The starting design was a nanobody (VHH) modelled against a DUF1491 family protein from Alphaproteobacteria, with its CDR2, CDR3 and part of its framework gathered around two target strands and the loop between them. All structures and outcomes described here were computed, and none was measured in the laboratory.

Target sequence: MRLKTEIWVQALILRASHGGAMAMVFNRGDKDAGGCLVRVNTLDGSSSLFSPIFGPEGERIWQERVESGTDNQTIDGLIEKDLRIDPDLWVVEIEDRQGRHFLEETVKKFR

Starting nanobody: QWQLVESGGGLVQAGGSLRLSCTASGFTVGNNGTGWYRQTAGNEREWVAFISDFGLLLYADSVKGRFTISRDNAKNTVYLQMNSLKPEDTAVYYCATRNLSRGRLTFYWGQGTPVTVSS

The predicted pose of the binder on its target:
Amino acid sequence: MRLKTEIWVQALILRASHGGAMAMVFNRGDKDAGGCLVRVNTLDGSSSLFSPIFGPEGERIWQERVESGTDNQTIDGLIEKDLRIDPDLWVVEIEDRQGRHFLEETVKKFR
Amino acid sequence: QWQLVESGGGLVQAGGSLRLSCTASGFTVGNNGTGWYRQTAGNEREWVAFISDFGLLLYADSVKGRFTISRDNAKNTVYLQMNSLKPEDTAVYYCATRNLSRGRLTFYWGQGTPVTVSS
Repeated sequence: MRLKTEIWVQALILRASHGGAMAMVFNRGDKDAGGCLVRVNTLDGSSSLFSPIFGPEGERIWQERVESGTDNQTIDGLIEKDLRIDPDLWVVEIEDRQGRHFLEETVKKFR
Repeated sequence: QWQLVESGGGLVQAGGSLRLSCTASGFTVGNNGTGWYRQTAGNEREWVAFISDFGLLLYADSVKGRFTISRDNAKNTVYLQMNSLKPEDTAVYYCATRNLSRGRLTFYWGQGTPVTVSS
């Protein structure tokens, strides 16, 4: 059974805090079953964005949506578009100069 | 209504090649992850190859280097190119797509296409 989304988000935020990064909820989605976007802001005008996909066995995999160093305006546009399609979506922002995402599931690079 | 139809199966000698097709109707195949799975008698269905909506490609270890998954969005079709076939690849091959809506993952399956690889 998958954790409720709100609980999973709280765990991510705590994990980032323990690693010395700041994390916050930019958009609250459905607390039980909402999807989640994870943004990592490197505080230099750039961010990474990670979206969940579900693999061949139903496992969650995090896909990097853009190349590293993509400008924040581009990321804002992607998030806005995704939220128009699915308003139940959570958005978590992690601020970390090292670009760490703190995800514990498989993460795939953009390319 | 969402449907998937596989084709391209048949009998082939070891070392040969086949190309399977999975054509979708009722939805756009590029908006969802799609995979190929196979099943032998008495065994659970196992995944073989997968292509995500973002274009991520994954393969089972047993087929890496021999099988290639691809997608043609204009034809609404996902392909499995199977090269260097072995008798162990004999199975019924299924395509499946998954839809995630409001946190619920639903699988849609085709009816399957049999592949027999003779030695």

Residues are numbered sequentially along each chain, without an antibody numbering scheme. The target's loop residue P56 lay at the centre of the site, surrounded by the binder's Y37, W47, F50 and R98, with Y37 and R98 also hydrogen bonding to its backbone. In CDR2, the binder's F54 rested against target S51, I53, Q63 and R65, and L56 met target I53 and K108. In CDR3, L100 and L105 covered the target's own F54, R102 formed a salt bridge with target D88, and G103 shared a backbone hydrogen bond with target A33. Each candidate carried one mutation of the template, meaning the best design up to that point.

## Tryptophan at position 50

The first candidate changed F to W at position 50, in CDR2, and gave a large predicted loss of affinity. The phenylalanine had lain against target G55 and P56, where a glycine backbone and a proline ring offer a good surface for an aromatic face. With tryptophan, the binder could not be placed reliably. The double ring may have been too bulky for so central a position.

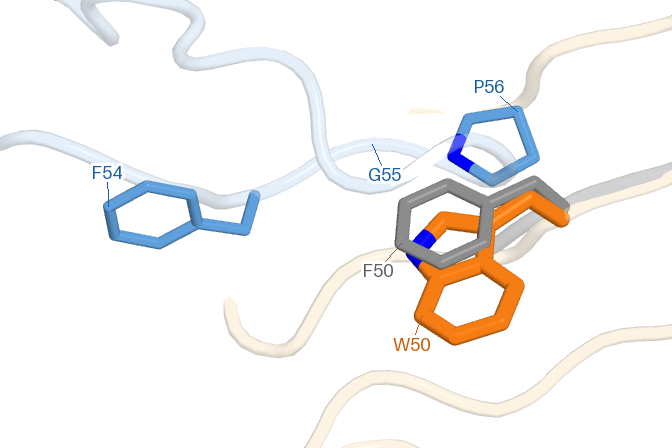
F to W at position 50, overlaid on the template's pose, with the old side chain in gray, the new one in orange and target F54, G55 and P56 in blue. Dashes in these pictures mark polar contacts in a single prediction; some don't hold up in repeat predictions, and the text doesn't count them.

## Isoleucine at position 53

Mutating D to I at position 53, in CDR2, was expected to enhance affinity greatly, and this candidate became the template. The aspartate had only grazed target I53, and the isoleucine made no consistent contact, so the benefit appeared to be indirect. Elsewhere, binder W47 gained a hydrogen bond to target E57, binder S52 gained one to target Q63, and binder F107 settled against target G58, while binder L56 lost its contact with target I53. Removing a charge beside a hydrophobic residue may have let the loop seat better.

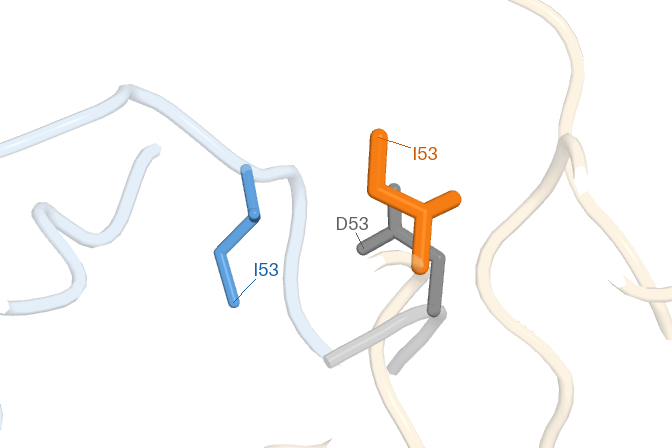
D to I at binder position 53, shown with the target's I53.

## Tyrosine at position 50

On the new template, F to Y at position 50 brought a large predicted loss. Tyrosine adds only a hydroxyl to the ring that had covered target G55 and P56, yet no dependable arrangement of the complex emerged. A buried hydroxyl generally needs a hydrogen bond partner, and it may not have reached one in this template.

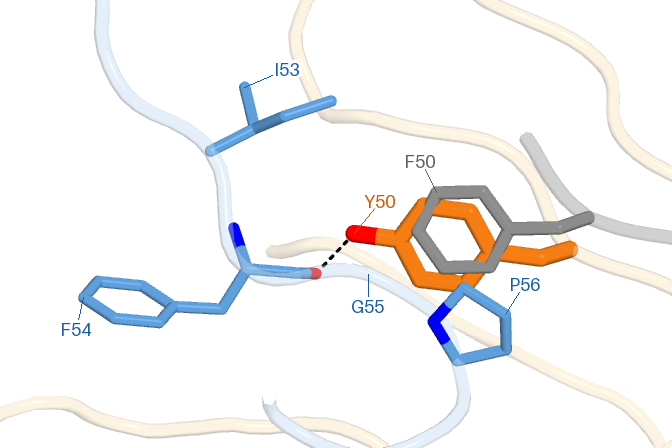
F to Y at position 50, with target I53, F54, G55 and P56.

## Valine at position 50

The mutation of F to V at position 50 was expected to reduce affinity. The nanobody adopted a different pose, in which the valine touched target M22 and M24 instead of G55 and P56. A short, branched side chain probably could not supply the broad face that had helped hold the original arrangement.

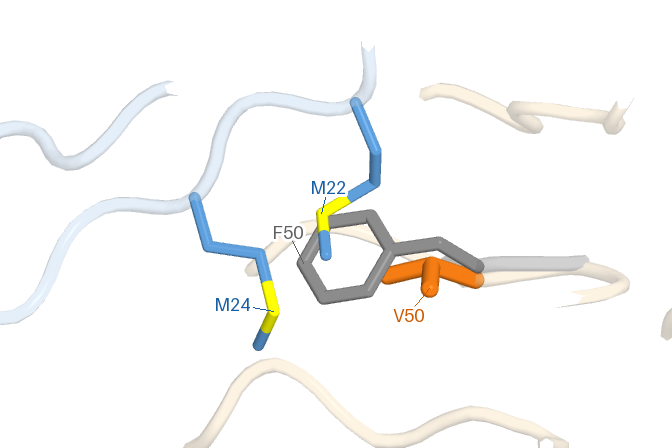
F to V at position 50, with the template superimposed on the new pose beside target M22 and M24.

## Leucine at position 50

A large predicted loss followed the change of F to L at position 50. Leucine kept the contact with target G55 but no longer reached P56. Its framework neighbours suffered too: Y37 stopped packing against target P56, and W47 lost both its packing and its hydrogen bond with target E57. This suggested that the ring at position 50 supported the whole aromatic cluster around the target loop.

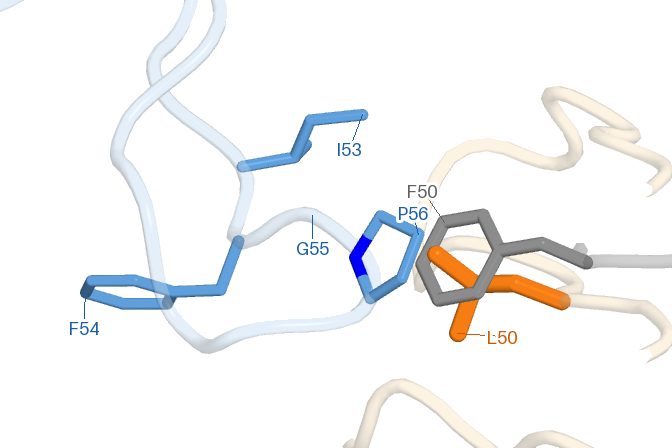
F to L at position 50, beside target I53, F54, G55 and P56.

## Aspartate at position 105

In CDR3, L to D at position 105 was expected to reduce affinity sharply. Leucine had rested on target F54 and G58, whereas aspartate found no lasting partner. Binder W47 also let go of target E57, and binder R98 lost its hydrogen bond to the backbone of target G55. A short, charged group is costly to remove from water, and this nonpolar patch probably offered little in return.

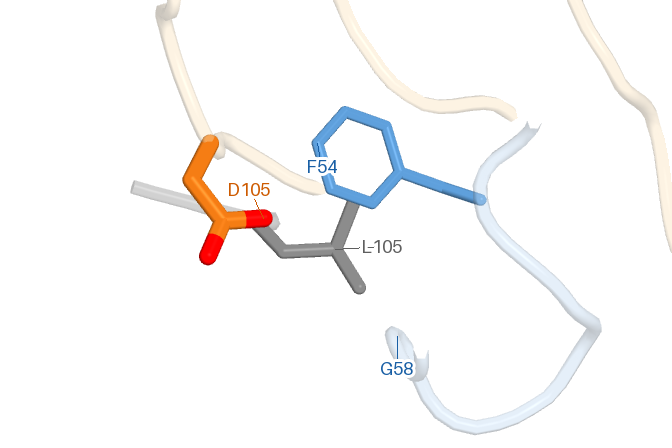
L to D at position 105, with target F54 and G58.

## Glutamine at position 52

Changing S to Q at position 52, in CDR2, produced a large predicted loss. The serine had fitted against target I53 while hydrogen bonding to target Q63. Glutamine can also form hydrogen bonds, but this candidate had no well-defined binding mode. The likeliest reading was that the longer side chain lacked room so close to the target strands.

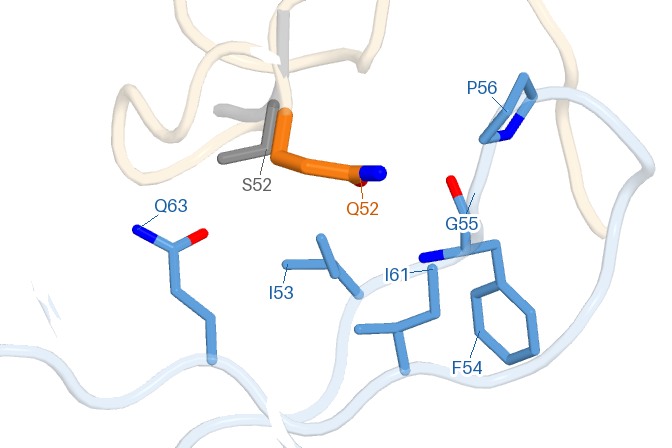
S to Q at position 52, overlaid on the template's pose, with target residues including I53, I61 and Q63.

## Tyrosine at position 100

The candidate with L to Y at position 100, in CDR3, showed a predicted gain and became the template, carrying the isoleucine at position 53 with it. Both the old and the new side chain lay against target F54, so the identity of the partner did not explain the difference. Two aromatic rings may simply have fitted together better than leucine and a ring had.

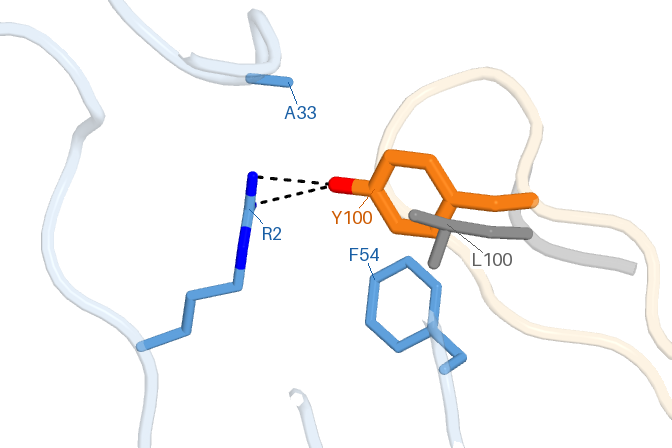
L to Y at position 100, with target R2, A33 and F54.

## Glutamine at position 56

The mutation of L to Q at position 56, in CDR2, was expected to reduce affinity substantially. In the template, the leucine leaned on target Q63 and K108; with glutamine, the binder's placement became uncertain. Although both target residues have polar tips, their side chains also contain nonpolar methylene groups, which leucine may have covered better than an amide could.

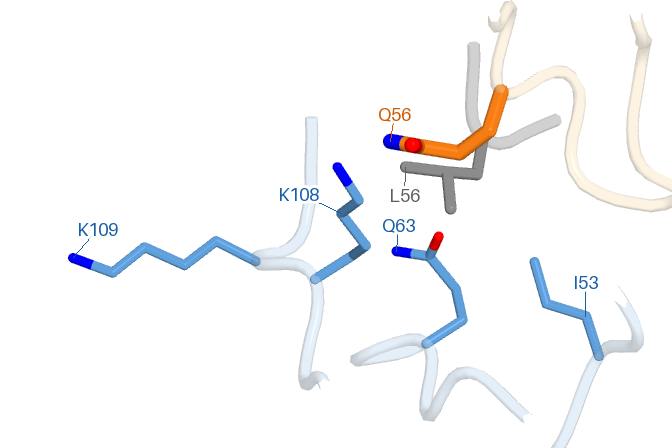
L to Q at position 56, with target I53, Q63, K108 and K109.

## Asparagine at position 105

Exchanging L to N at position 105 led to a large predicted loss. Asparagine merely brushed target F54 and G58, where leucine had packed. Two CDR3 neighbours also lost contacts with that patch, R98 with target F54 and F107 with target G58. Since the neutral amide fared poorly just as aspartate had, the common cause was probably the loss of leucine's hydrophobic surface, more than charge alone.

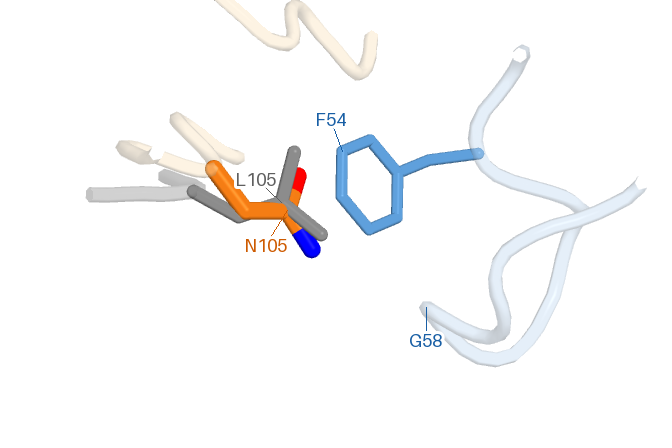
L to N at position 105, beside target F54 and G58.

## Isoleucine at position 50

With F to I at position 50, the predicted loss was large. The contacts with target G55 and P56 gave way to a complex with no trustworthy geometry. Taken with valine and leucine, this result implied that hydrophobicity was insufficient here without the flat shape of a ring.

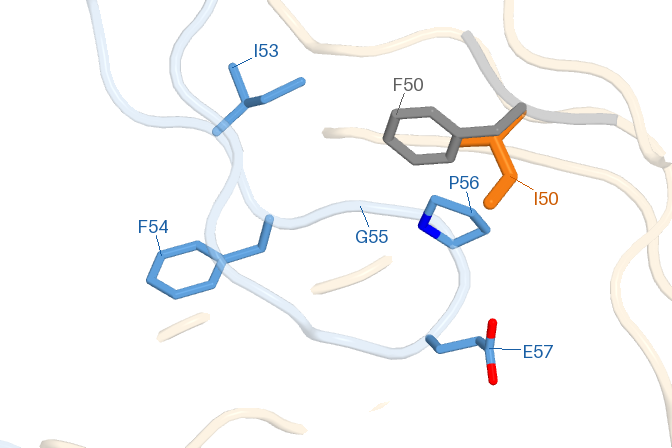
F to I at position 50, overlaid on the template's pose, with target residues I53 through E57.

## Leucine at position 107

Mutating F to L at position 107, in CDR3, left predicted affinity essentially unchanged, and the template was retained. The phenylalanine had touched target G58, while leucine made no persistent contact. Binder R98, however, gained packing against target G58 and a hydrogen bond to the backbone of target P56, which may have made up the difference.

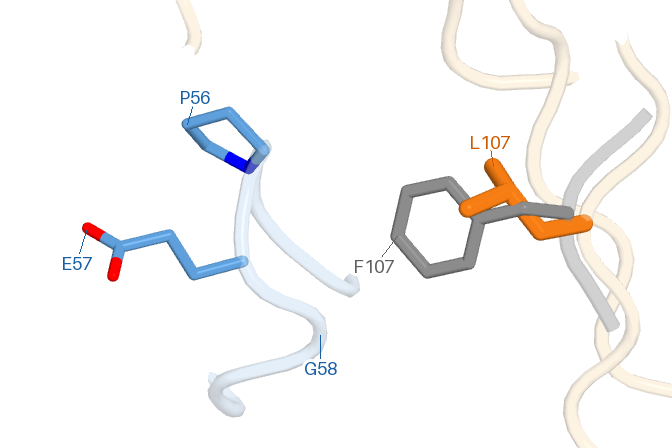
F to L at position 107, with target P56, E57 and G58.

## Glutamate at position 55

The change of G to E at position 55, in CDR2, was expected to have little effect on affinity and was not carried forward. Glycine and glutamate alike made only glancing contact with target Q63. The position seemed peripheral enough to accept a larger, charged side chain, presumably by leaving it in solvent.

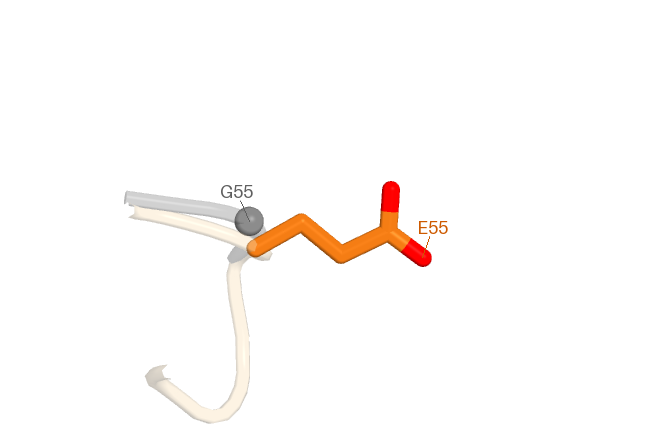
G to E at binder position 55, with no target residue near enough to be drawn.

## Alanine at position 50

The mutation of F to A at position 50 was expected to reduce affinity greatly. As with valine, the nanobody moved to another pose, and the alanine met target M22 in place of G55 and P56. Both of the smallest replacements thus changed the binding mode, consistent with the ring acting as an anchor.

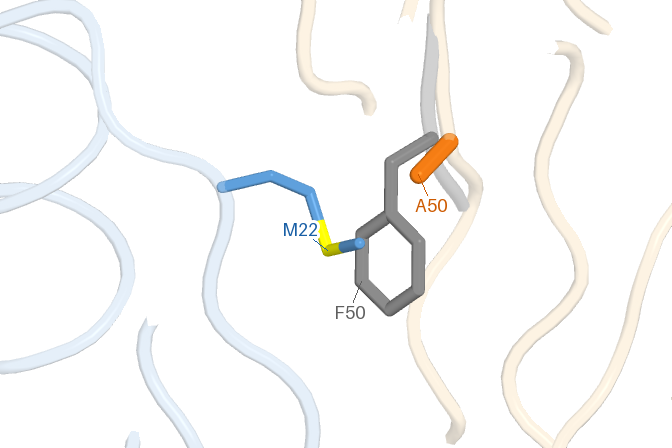
F to A at position 50, with the template superimposed on the new pose beside target M22.

## Tyrosine at position 50 alongside Y100

Made in the template that now carried Y100, F to Y at position 50 left predicted affinity about level, and phenylalanine was kept. The tyrosine preserved the packing against target G55 and P56 and added a hydrogen bond to the backbone of target F54, perhaps just repaying the cost of burying its hydroxyl. The same mutation had given a large predicted loss when binder position 100 was leucine. Its effect therefore depended on the surrounding sequence, although the contacts did not reveal how.

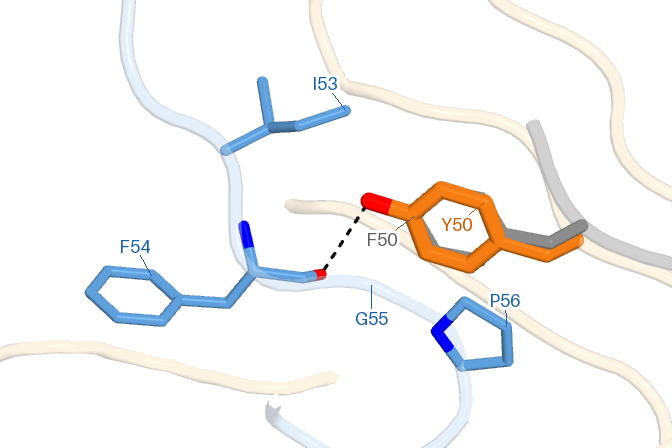
F to Y at position 50 in the Y100 template, with target I53, F54, G55 and P56.

## Tyrosine at position 58

The candidate with L to Y at position 58, in CDR2, showed a large predicted loss. The leucine had spanned target P56 and K108, and no convincing pose was found once it was replaced. The longer, rigid tyrosine may have crowded this spot, even though the same substitution had suited position 100.

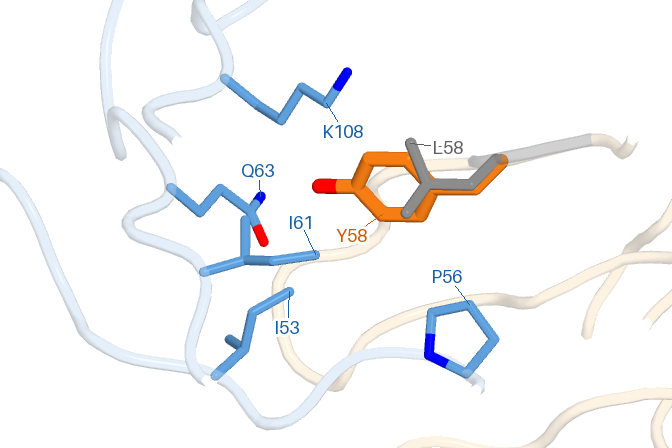
L to Y at position 58, overlaid on the template's pose, with target I53, P56, I61, Q63 and K108.

## What the predictions favored

The best design overall combined D to I at position 53 with L to Y at position 100. It showed a large predicted gain over the start, and its interface was modelled with moderate confidence.

Final nanobody: QWQLVESGGGLVQAGGSLRLSCTASGFTVGNNGTGWYRQTAGNEREWVAFISIFGLLLYADSVKGRFTISRDNAKNTVYLQMNSLKPEDTAVYYCATRNYSRGRLTFYWGQGTPVTVSS

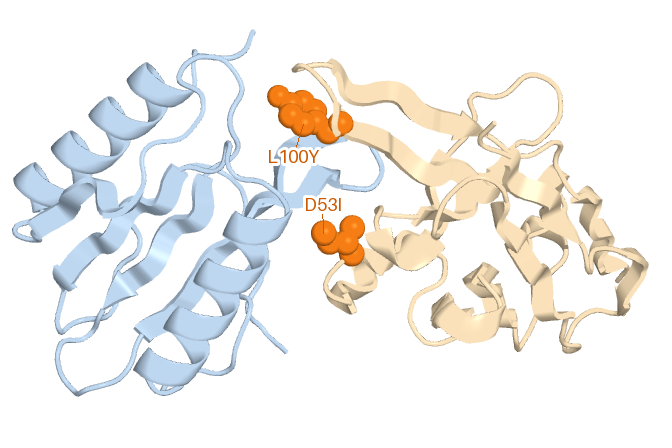
The whole final complex, with the target in pale blue, the binder in pale orange and the mutated binder side chains I53 and Y100 as orange spheres.

The predictions favored a binder that enclosed target G55, P56 and E57 with the aromatic residues Y37, W47 and F50, while R98 hydrogen bonded to the target backbone. Binder position 50 needed a single six-membered ring: phenylalanine was dependable, and tyrosine matched it only alongside Y100. Target F54 was best covered by tyrosine at binder position 100 and leucine at 105. In CDR2, the preferred arrangement had a small hydrogen bonding serine at 52, isoleucine instead of aspartate at 53, and leucines at 56 and 58, with the binder's F54, which was never varied, lying across the target strands.

Binder positions 55 and 107 each tolerated the one substitution tried. The changes to avoid, on these predictions, were aliphatic residues or tryptophan at 50, added bulk at 52 or 58, and polar replacements for the leucines at 56 and 105.